The starting design is a 74-residue minibinder of three helices, modelled against an SMI1/KNR4 family protein from Actinomycetes. The binding outcomes given here are computed from predicted structures, and neither has been measured.

Target sequence: MPSQHHPTGSSDDQLSIIDELTALPFPQQEGDRPGTNGGLSGPGYHLAVLRRSRDFWDDRSEEIVEAAEKELEADRDVLAAALTGRWGTPATVDLWPYLGFDDPDPDRTAPEPLGYLCNVAGSMQVWRLPSCDRWLALAVGQADPELPFELIAAVGEASSLPQ

Starting design: SFLERNKNRYRMIAKFFGMMQGVHIPTRELEEILEEAMRQTRREVSEGDPVGQDVRIKEVLFEFVREYARRARQ

Here is the predicted structure of the unmutated complex.
């Protein structure tokens, strides 16, 4: 069977990355993680891109953009079903409140990873891990209109989410 | 500059304002709204006043998105 027809970043591969991230100690300083999947970690968080869409340098018609986003949302939903089987139903967390649109101090930023996530995505699905004081989130986001959409996994400490 | 460093945040704020108006703003039109809001804010508020720029661009974005939504309903 030709393996060249499978999409990169299969759900089994993505689950393996998530398992690694949820177990990985948080570093003392922000920095890039070593490895083939580029990512950022810092005190109390990890970020990883699990899959990217096409880019939009040459064509940003609404149909093309929406199709690409929906494709990644479908990938997210498959992954989310697997995580729900492991960890239970996620909460949907709106990221809009972390944008600071009502805050008179524009230099006040949300603690990471929420500061990054709110700039690229409107919401995320969050699982609280049953065996530790961490959470894992999935989001589909885009940093710039010409850039690919990204399926993002984030790990944080339980204290970094408001309850 | 302050506005450019925060451009992604203002884009997300504009999207949120569109959601509040019950409309989806296509990518091209959202970028046009954002760029014009940045230009107007730079004309009206000094680069040395980032607090004033932040307040002003949020007001401009809300106004531009509301006007977009009004036209889209017609």
């Amino acid at each position: 069977m030709p393996s060249q027809h499978h999409p990169t970043g299969s759900s089994d591969d993505q689950l393996s990355i998530i398992d690694e991230l949820t177990a990985l100690p948080f570093p003392q300083q922000e920095g890039d993680r070593p490895g083939t999947n580029g990512g950022l970690s810092g005190p109390g968080y990890h970020l990883a891109v699990l899959r990217r869409s096409r880019d939009f340098w040459d064509d940003r018609s609404e149909e093309i953009v929406e199709a690409a986003e929906k494709e990644l949302e479908a990938d997210r939903d498959v992954l989310a079903a697997a995580l729900t089987g492991r960890w239970g139903t996620p909460a949907t967390v709106d990221l809009w409140p972390y944008l600071g649109f009502d805050d008179p101090d524009p230099d006040r930023t949300a603690p990471e990873p929420l500061g990054y996530l709110c700039n690229v995505a409107g919401s995320m699905q969050v699982w609280r891990l049953p065996s530790c004081d961490r959470w894992l989130a999935l989001a589909v986001g885009q940093a710039d209109p010409e850039l690919p959409f990204e399926l993002i996994a984030a790990v944080g400490e339980a204290s970094s989410l408001p309850q | 500059s302050f506005l450019e460093r925060n451009k992604n945040r203002y884009r997300m704020i504009a999207k949120f304002f569109g959601m509040m108006q019950g409309v989806h703003i296509p990518t091209r039109e959202l970028e046009e709204i954002l760029e014009e809001a940045m230009r107007q804010t730079r004309r009206e508020v000094s680069e040395g006043d980032p607090v004033g720029q932040d307040v002003r661009i949020k007001e401009v974005l809300f106004e531009f998105v509301r006007e977009y939504a009004r036209r889209a309903r017609q």

Helix 1 supplies the centre of the interface, setting M12, I13, F16 and M19 against a hydrophobic patch formed by the target's W96, L99 and F101. On one flank, binder F2 and the helix 3 residues V51 and D54 gather around target P106, in a loop rich in proline and aspartate. On the other, binder N8, R11 and E31 meet the target loop carrying A143 and P145, while binder H24 and T27 hydrogen-bond to target E62. Each round edits the template, meaning the best design so far.

## Round 1: M12R, I13M and F16Y

All three edits fall in helix 1. M12 lies among the target's W96, L99, N119, V120 and A121, I13 touches target L99 and F101, and F16 touches target W96 and F101. Relative to the template, the edits greatly weaken the predicted association, and no reliable binding arrangement emerges. Burying arginine's charge in a largely nonpolar site is a plausible cause, although the edits cannot be separated.

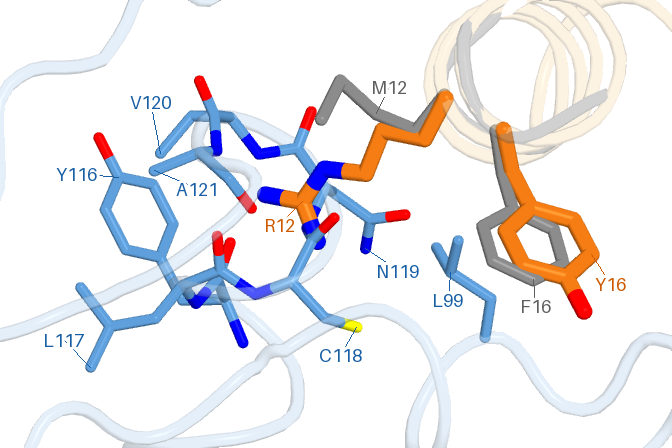
M12R and F16Y overlaid on the template's pose near target L99 and Y116 to A121, with old side chains gray, new ones orange and target residues blue. Throughout, dashed lines are the polar contacts of just the one model drawn; the text counts only contacts that most of the models share.

## Round 2: I13M, F16Y and V51R

I13M and F16Y, facing the hydrophobic patch, now accompany V51R, which replaces a helix 3 valine resting on target P106. Swapped into the template, they severely impair predicted binding, leaving the binder's placement uncertain. Arginine may be a poor substitute for a compact nonpolar group beside proline, but the helix 1 pair could also contribute.

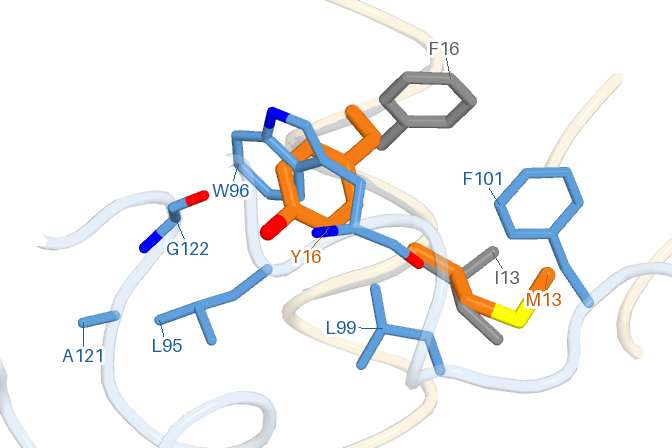
F16Y and I13M overlaid on the template's pose, near target W96, L99 and F101.

## Round 3: V51M

V51M alone exchanges the valine on target P106 for a longer, unbranched side chain. It is predicted to make the binder looser than the template. M51 still meets the proline, but binder H24 loses its hydrogen bond to target E62 on the opposite flank. The local contacts do not explain the decline.

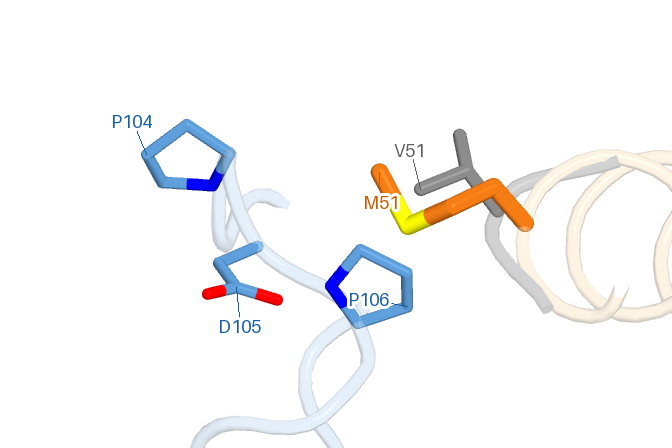
V51M beside target P104, D105 and P106.

## Round 4: N8D, P26K and D54L

In the template, N8 of helix 1 hydrogen-bonds to the backbone of target A143, the loop residue P26 grazes target E62, and D54 of helix 3 lies against target P106. The edits weaken the modelled association sharply, and the binder finds no dependable position. Aspartate cannot donate a hydrogen bond as asparagine does, and leucine offers nothing polar to the target loop, so either might be responsible.

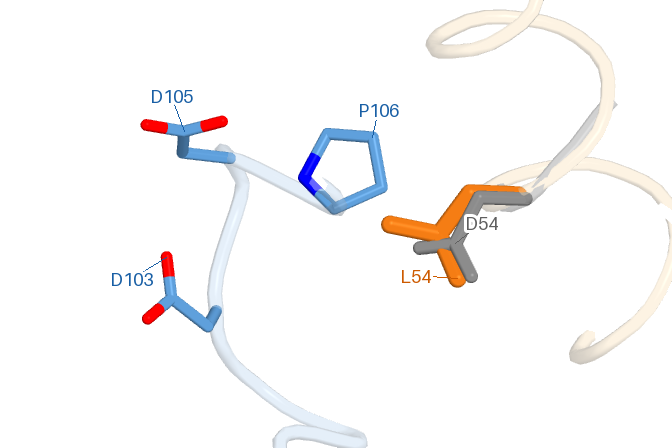
D54L overlaid on the template's pose, beside target D103, D105 and P106.

## Round 5: F16I

F16I removes the helix 1 ring that sits against target W96 and F101. This single edit badly impairs predicted binding, and no convincing complex forms. Isoleucine is also hydrophobic, so shape probably matters: a short side chain branched near the backbone may fail to reach the target's rings.

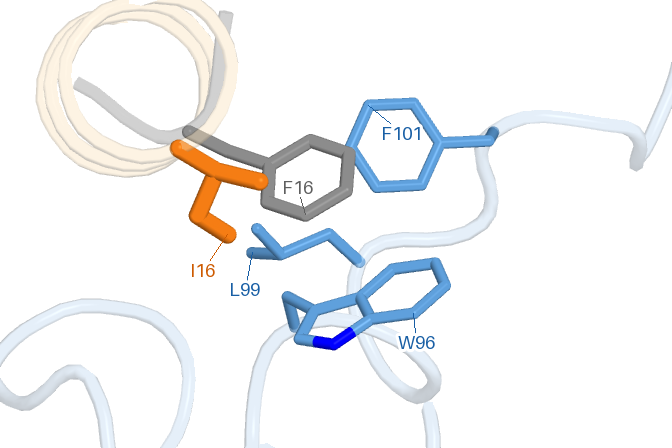
F16I with target W96, L99 and F101.

## Round 6: M12E, F16W and H24M

Two edits replace M12 and F16 on the hydrophobic patch, and the third removes the loop histidine that bonds to target E62. The expected result is a far looser binder, with no well-defined placement. A buried carboxylate, an oversized ring and a lost hydrogen bond are all possible explanations.

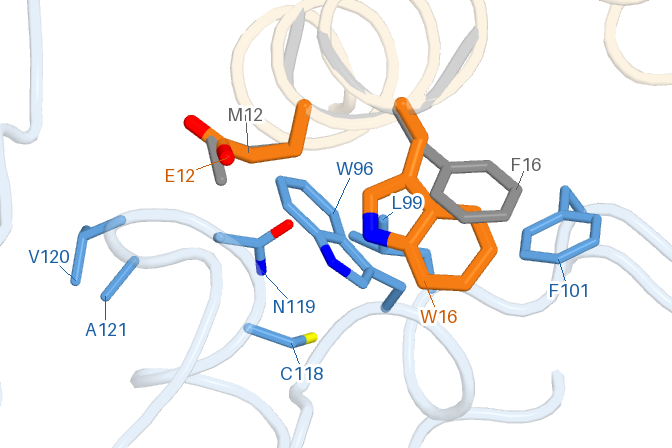
M12E and F16W overlaid on the template's pose, among target W96, L99, F101 and C118 to A121.

## Round 7: F2M, I13M and F16Y

I13M and F16Y return to the hydrophobic patch alongside F2M, which replaces the ring touching target P106 at the start of helix 1. Together they greatly strengthen the predicted association, and this variant becomes the template.

The new side chains keep their predecessors' partners, and the gains appear elsewhere. Binder R5 and R11 form salt bridges with target D107 and D144 respectively, and binder R9 bonds to the backbone of target P106, although binder V51 leaves that proline. A flexible methionine at position 2 may let helix 1 settle more favorably, but no edit is isolated. The result also suggests that the arginines in rounds 1 and 2, or the absence of F2M, lay behind those losses.

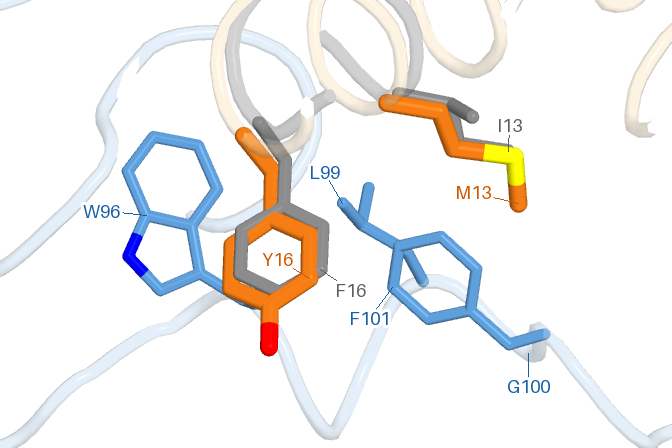
I13M and F16Y with target W96, L99, G100 and F101.

## Round 8: N6R

N6R puts a long, positive side chain in place of a helix 1 asparagine that hydrogen-bonds to target D107. In the template, it strongly impairs computed binding. R6 forms a salt bridge with that aspartate, but binder R5 and R11 lose theirs, and binder M2 slips from target P106 to D107. The new arginine appears to compete with its neighbour, gaining one ion pair at the expense of a wider network.

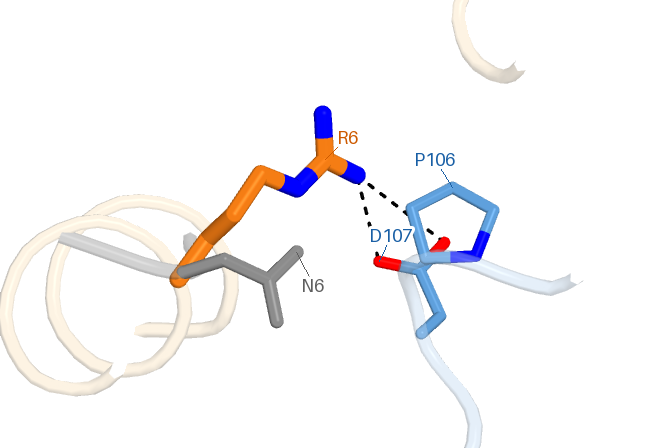
N6R beside target P106 and D107.

## Round 9: T27D

T27D alters a helix 2 residue whose backbone hydrogen-bonds to target E62. The edit is predicted to make the binder much looser, and its position can no longer be assigned with confidence. Repulsion between the new aspartate and the target's glutamate is a likely reason.

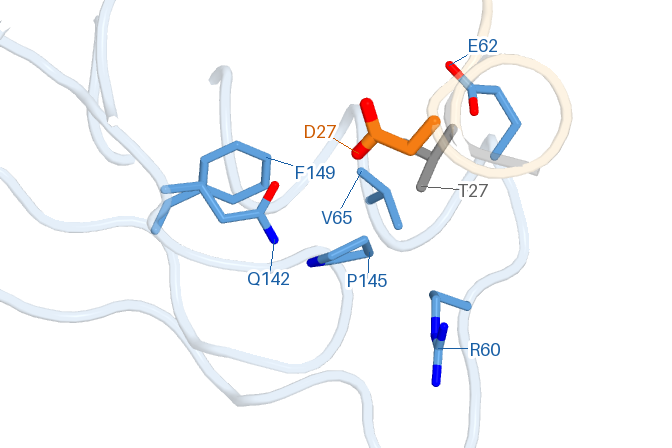
T27D overlaid on the template's pose, near target R60, E62, V65 and P145.

## Round 10: N8P, R9K and T27D

T27D, beside target E62, is combined with two helix 1 edits. N8 bonds to the backbone of target A143, while R9 lies on target L99 and bonds to the target backbone at L99 and P106. The predicted association is far weaker than the template's, with no trustworthy arrangement. T27D alone was enough for such a loss, though proline may also distort the helix and lysine may not reproduce arginine's hydrogen bonds.

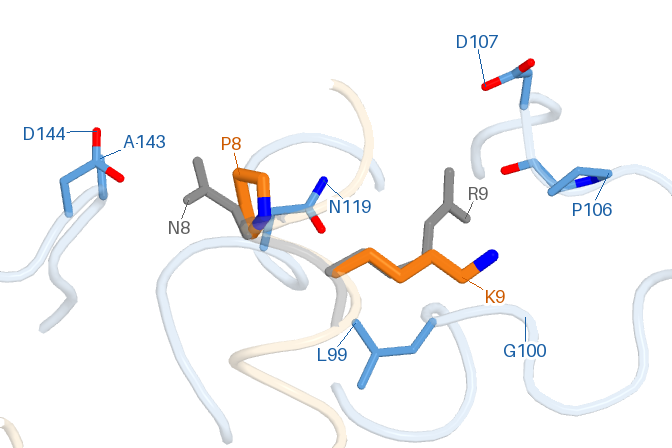
R9K and N8P overlaid on the template's pose, near target L99, P106, N119 and A143.

## Round 11: D54N

D54N turns the helix 3 carboxylate against target P106 into an amide of similar size. The edit boosts predicted binding and is carried into the template.

N54 keeps the proline contact and hydrogen-bonds to the backbone of target D103 and P104. Binder V51 and V55 now rest on target P104, and binder K58 bonds to the backbone of target D103, while binder R9 gives up its bond to target L99. Removing a negative charge and adding a hydrogen-bond donor probably lets helix 3 engage this acidic loop more closely.

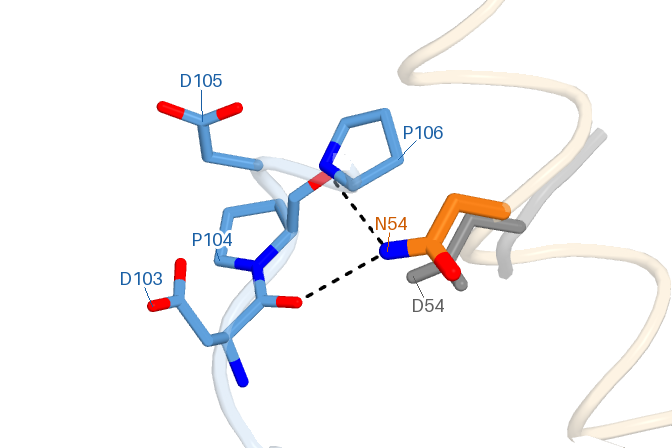
D54N with target D103, P104, D105 and P106.

## Round 12: M2K, Y16K and P50L

Lysines replace M2, on target P106, and Y16, on target W96 and F101, while leucine replaces a helix 3 proline that only brushes target P106. The binder is expected to be looser than the template.

K2 keeps its proline contact and pairs with target D107, which binder R5 releases, and L50 remains peripheral. K16 pairs with target D94 and still touches target W96, but not F101. Binder M13 and F17 take over from M12 and M19 on target W96. The new salt bridges seem not to repay the disturbed aromatic packing.

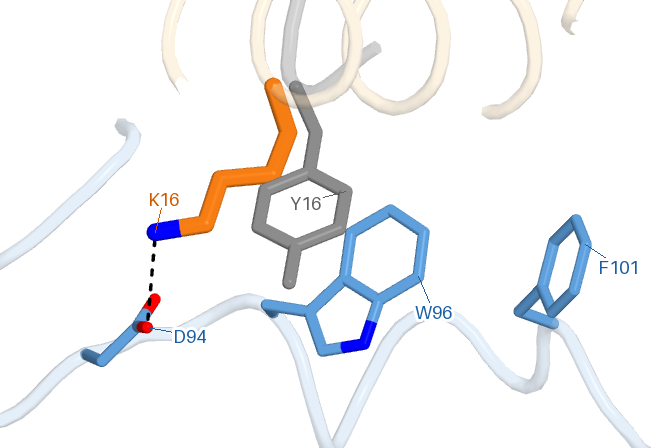
Y16K with target D94, W96 and F101.

## Round 13: V51Y, F62A and A72L

These edits lie in helix 3, where V51 touches target P104 and neither F62 nor A72 has a lasting target contact. They strengthen the modelled association, and all three enter the template. Y51 extends along target P104, D105 and P106 and hydrogen-bonds to that aspartate, while A62 and L72 stay off the interface. Aromatic rings sit well against proline, making tyrosine the likeliest contributor, although indirect effects of the other edits cannot be excluded.

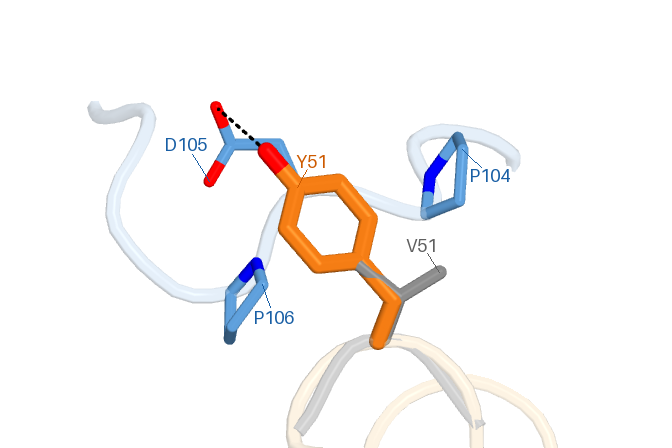
V51Y beside target P104, D105 and P106.

## Round 14: M12F, M19Y and Y51F

Rings replace M12, in its site bounded by target W96, L99 and N119 to A121, and M19, on target W96. Y51F removes the hydroxyl bonded to target D105. Swapped into the template, the set heavily impairs predicted binding.

F12 retains methionine's neighbours, Y19 loses steady contact with the target, and F51 keeps its packing without the hydrogen bond. A new bond from the backbone of binder R9 to target N119 does not compensate. A rigid ring may fit position 12 poorly, and the lost contact at position 19 may add to the cost.

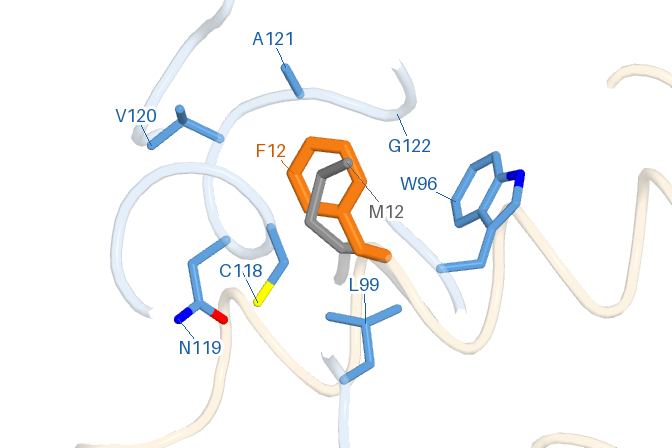
M12F among target W96, L99 and C118 to G122.

## Round 15: M12Q, Y16F and Y51F

Glutamine now enters the M12 site, while hydroxyls are removed from Y16, on target W96 and F101, and Y51, on target P104 to P106. The binder is predicted to be neither appreciably tighter nor looser, and the template stands.

Q12 touches target L99, N119 and V120 but not W96 or A121, and both phenylalanines preserve the ring contacts. Unless opposing effects cancel, neither hydroxyl is essential and position 12 tolerates a neutral, flexible substitute. This points to M12F or M19Y as the likelier liability in round 14.

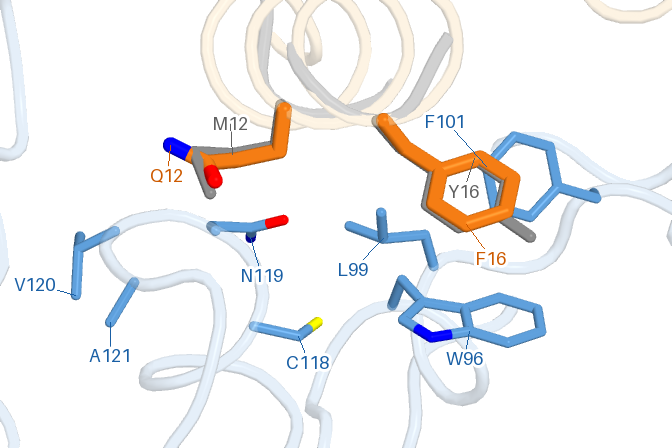
M12Q and Y16F with target W96, L99, F101 and C118 to A121.

## Round 16: M2F, N8R and R11P

In helix 1, M2 touches target P106, N8 bonds to the backbone of target A143, and R11 lies against target P145. Relative to the template, these edits greatly weaken the computed association.

F2 stays on its proline, but R8 and P11 only skim the target. Binder R5 loses its salt bridge and binder R9 its hold on target L99 and P106, although helix 2 gains contacts with target E62 and P145. Proline within helix 1, together with the loss of the asparagine's bond, may shift the way the helix sits.

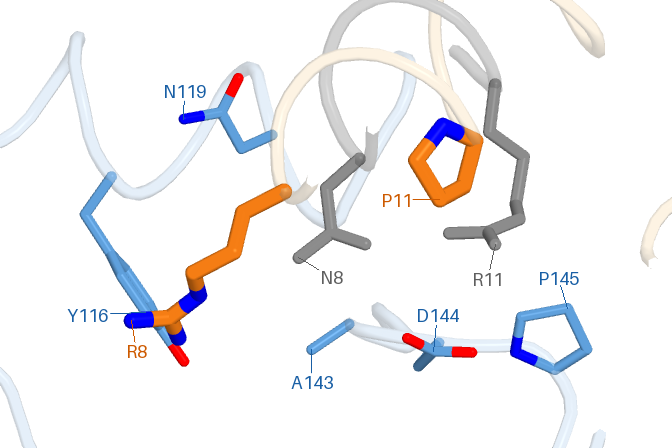
N8R and R11P near target Y116, N119 and A143 to P145.

## Round 17: N8A, T27D and Y51V

The edits remove the amide bonded to target A143, replace the threonine beside target E62, and shorten the side chain spanning target P104 to P106. They severely impair predicted binding, and the complex has no reliable geometry. The aspartate could account for this, as in round 9, so the cost of the other two edits is unresolved.

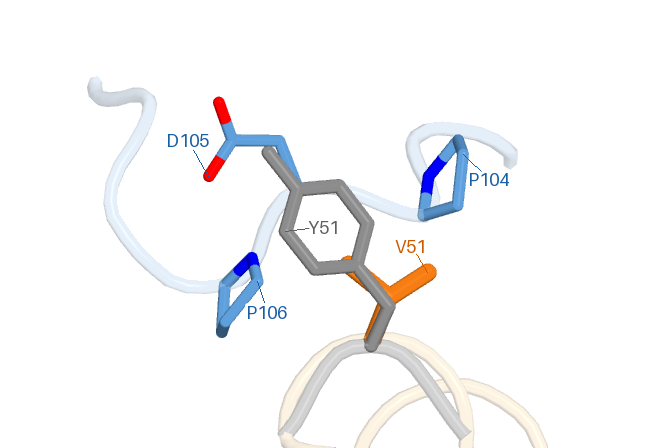
Y51V overlaid on the template's pose, beside target P104, D105 and P106.

## Round 18: N6Y

N6Y enlarges a helix 1 residue that now makes only glancing contact with target P106 and D107. The binder is expected to be about as tight as the template, and the edit is not retained. Y6 lies against the proline and hydrogen-bonds to the aspartate, while binder R9 comes away from target L99. The gain and loss may roughly balance.

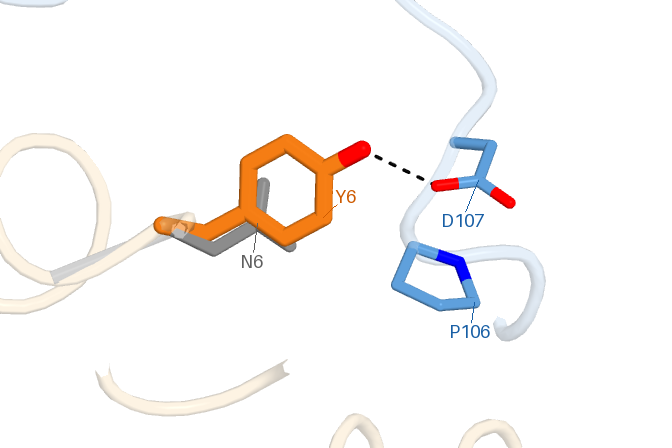
N6Y beside target P106 and D107.

## The resulting design and the target's preferences

The best design is the template from round 13, carrying F2M, I13M, F16Y, V51Y, D54N, F62A and A72L. It is predicted to bind far better than the starting design, and its interface is modelled with confidence.

Final design: SMLERNKNRYRMMAKYFGMMQGVHIPTRELEEILEEAMRQTRREVSEGDPYGQNVRIKEVLAEFVREYARRLRQ

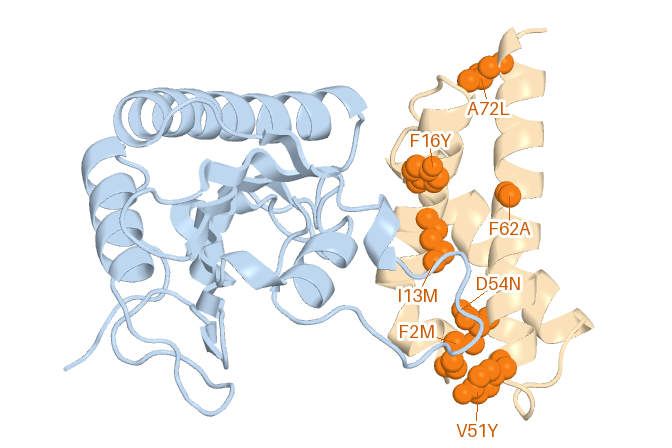
The final complex, with the target pale blue, the binder pale orange and the side chains that differ from the start as orange spheres.

The predictions favor a largely hydrophobic face of helix 1 against the target's W96, L99 and F101. Methionine serves at binder positions 12, 13 and 19, with tyrosine or phenylalanine at 16. Position 12 appears to suit a flexible, uncharged side chain, since glutamine is tolerated in combination, whereas charged or aromatic replacements occur only in much poorer variants.

Along the target's acidic loop from D103 to D107, the predictions favor a neutral hydrogen-bond donor at binder position 54 and probably an aromatic ring at 51. Binder M2 supports these by packing, R5 by a salt bridge, and R9 and K58 by bonds to the target backbone. On the other flank, the favored design keeps binder N8 and R11 against target A143 and P145, and binder H24 and T27 bonded to target E62.

The clearest binder residues to avoid are isoleucine at 16, aspartate at 27 and arginine at 6, with a smaller predicted penalty for methionine at 51 and less direct evidence against proline within helix 1. Although the target surface is acidic, added positive charge brings no predicted gain in these variants, and the better designs extend packing and hydrogen bonding with neutral side chains.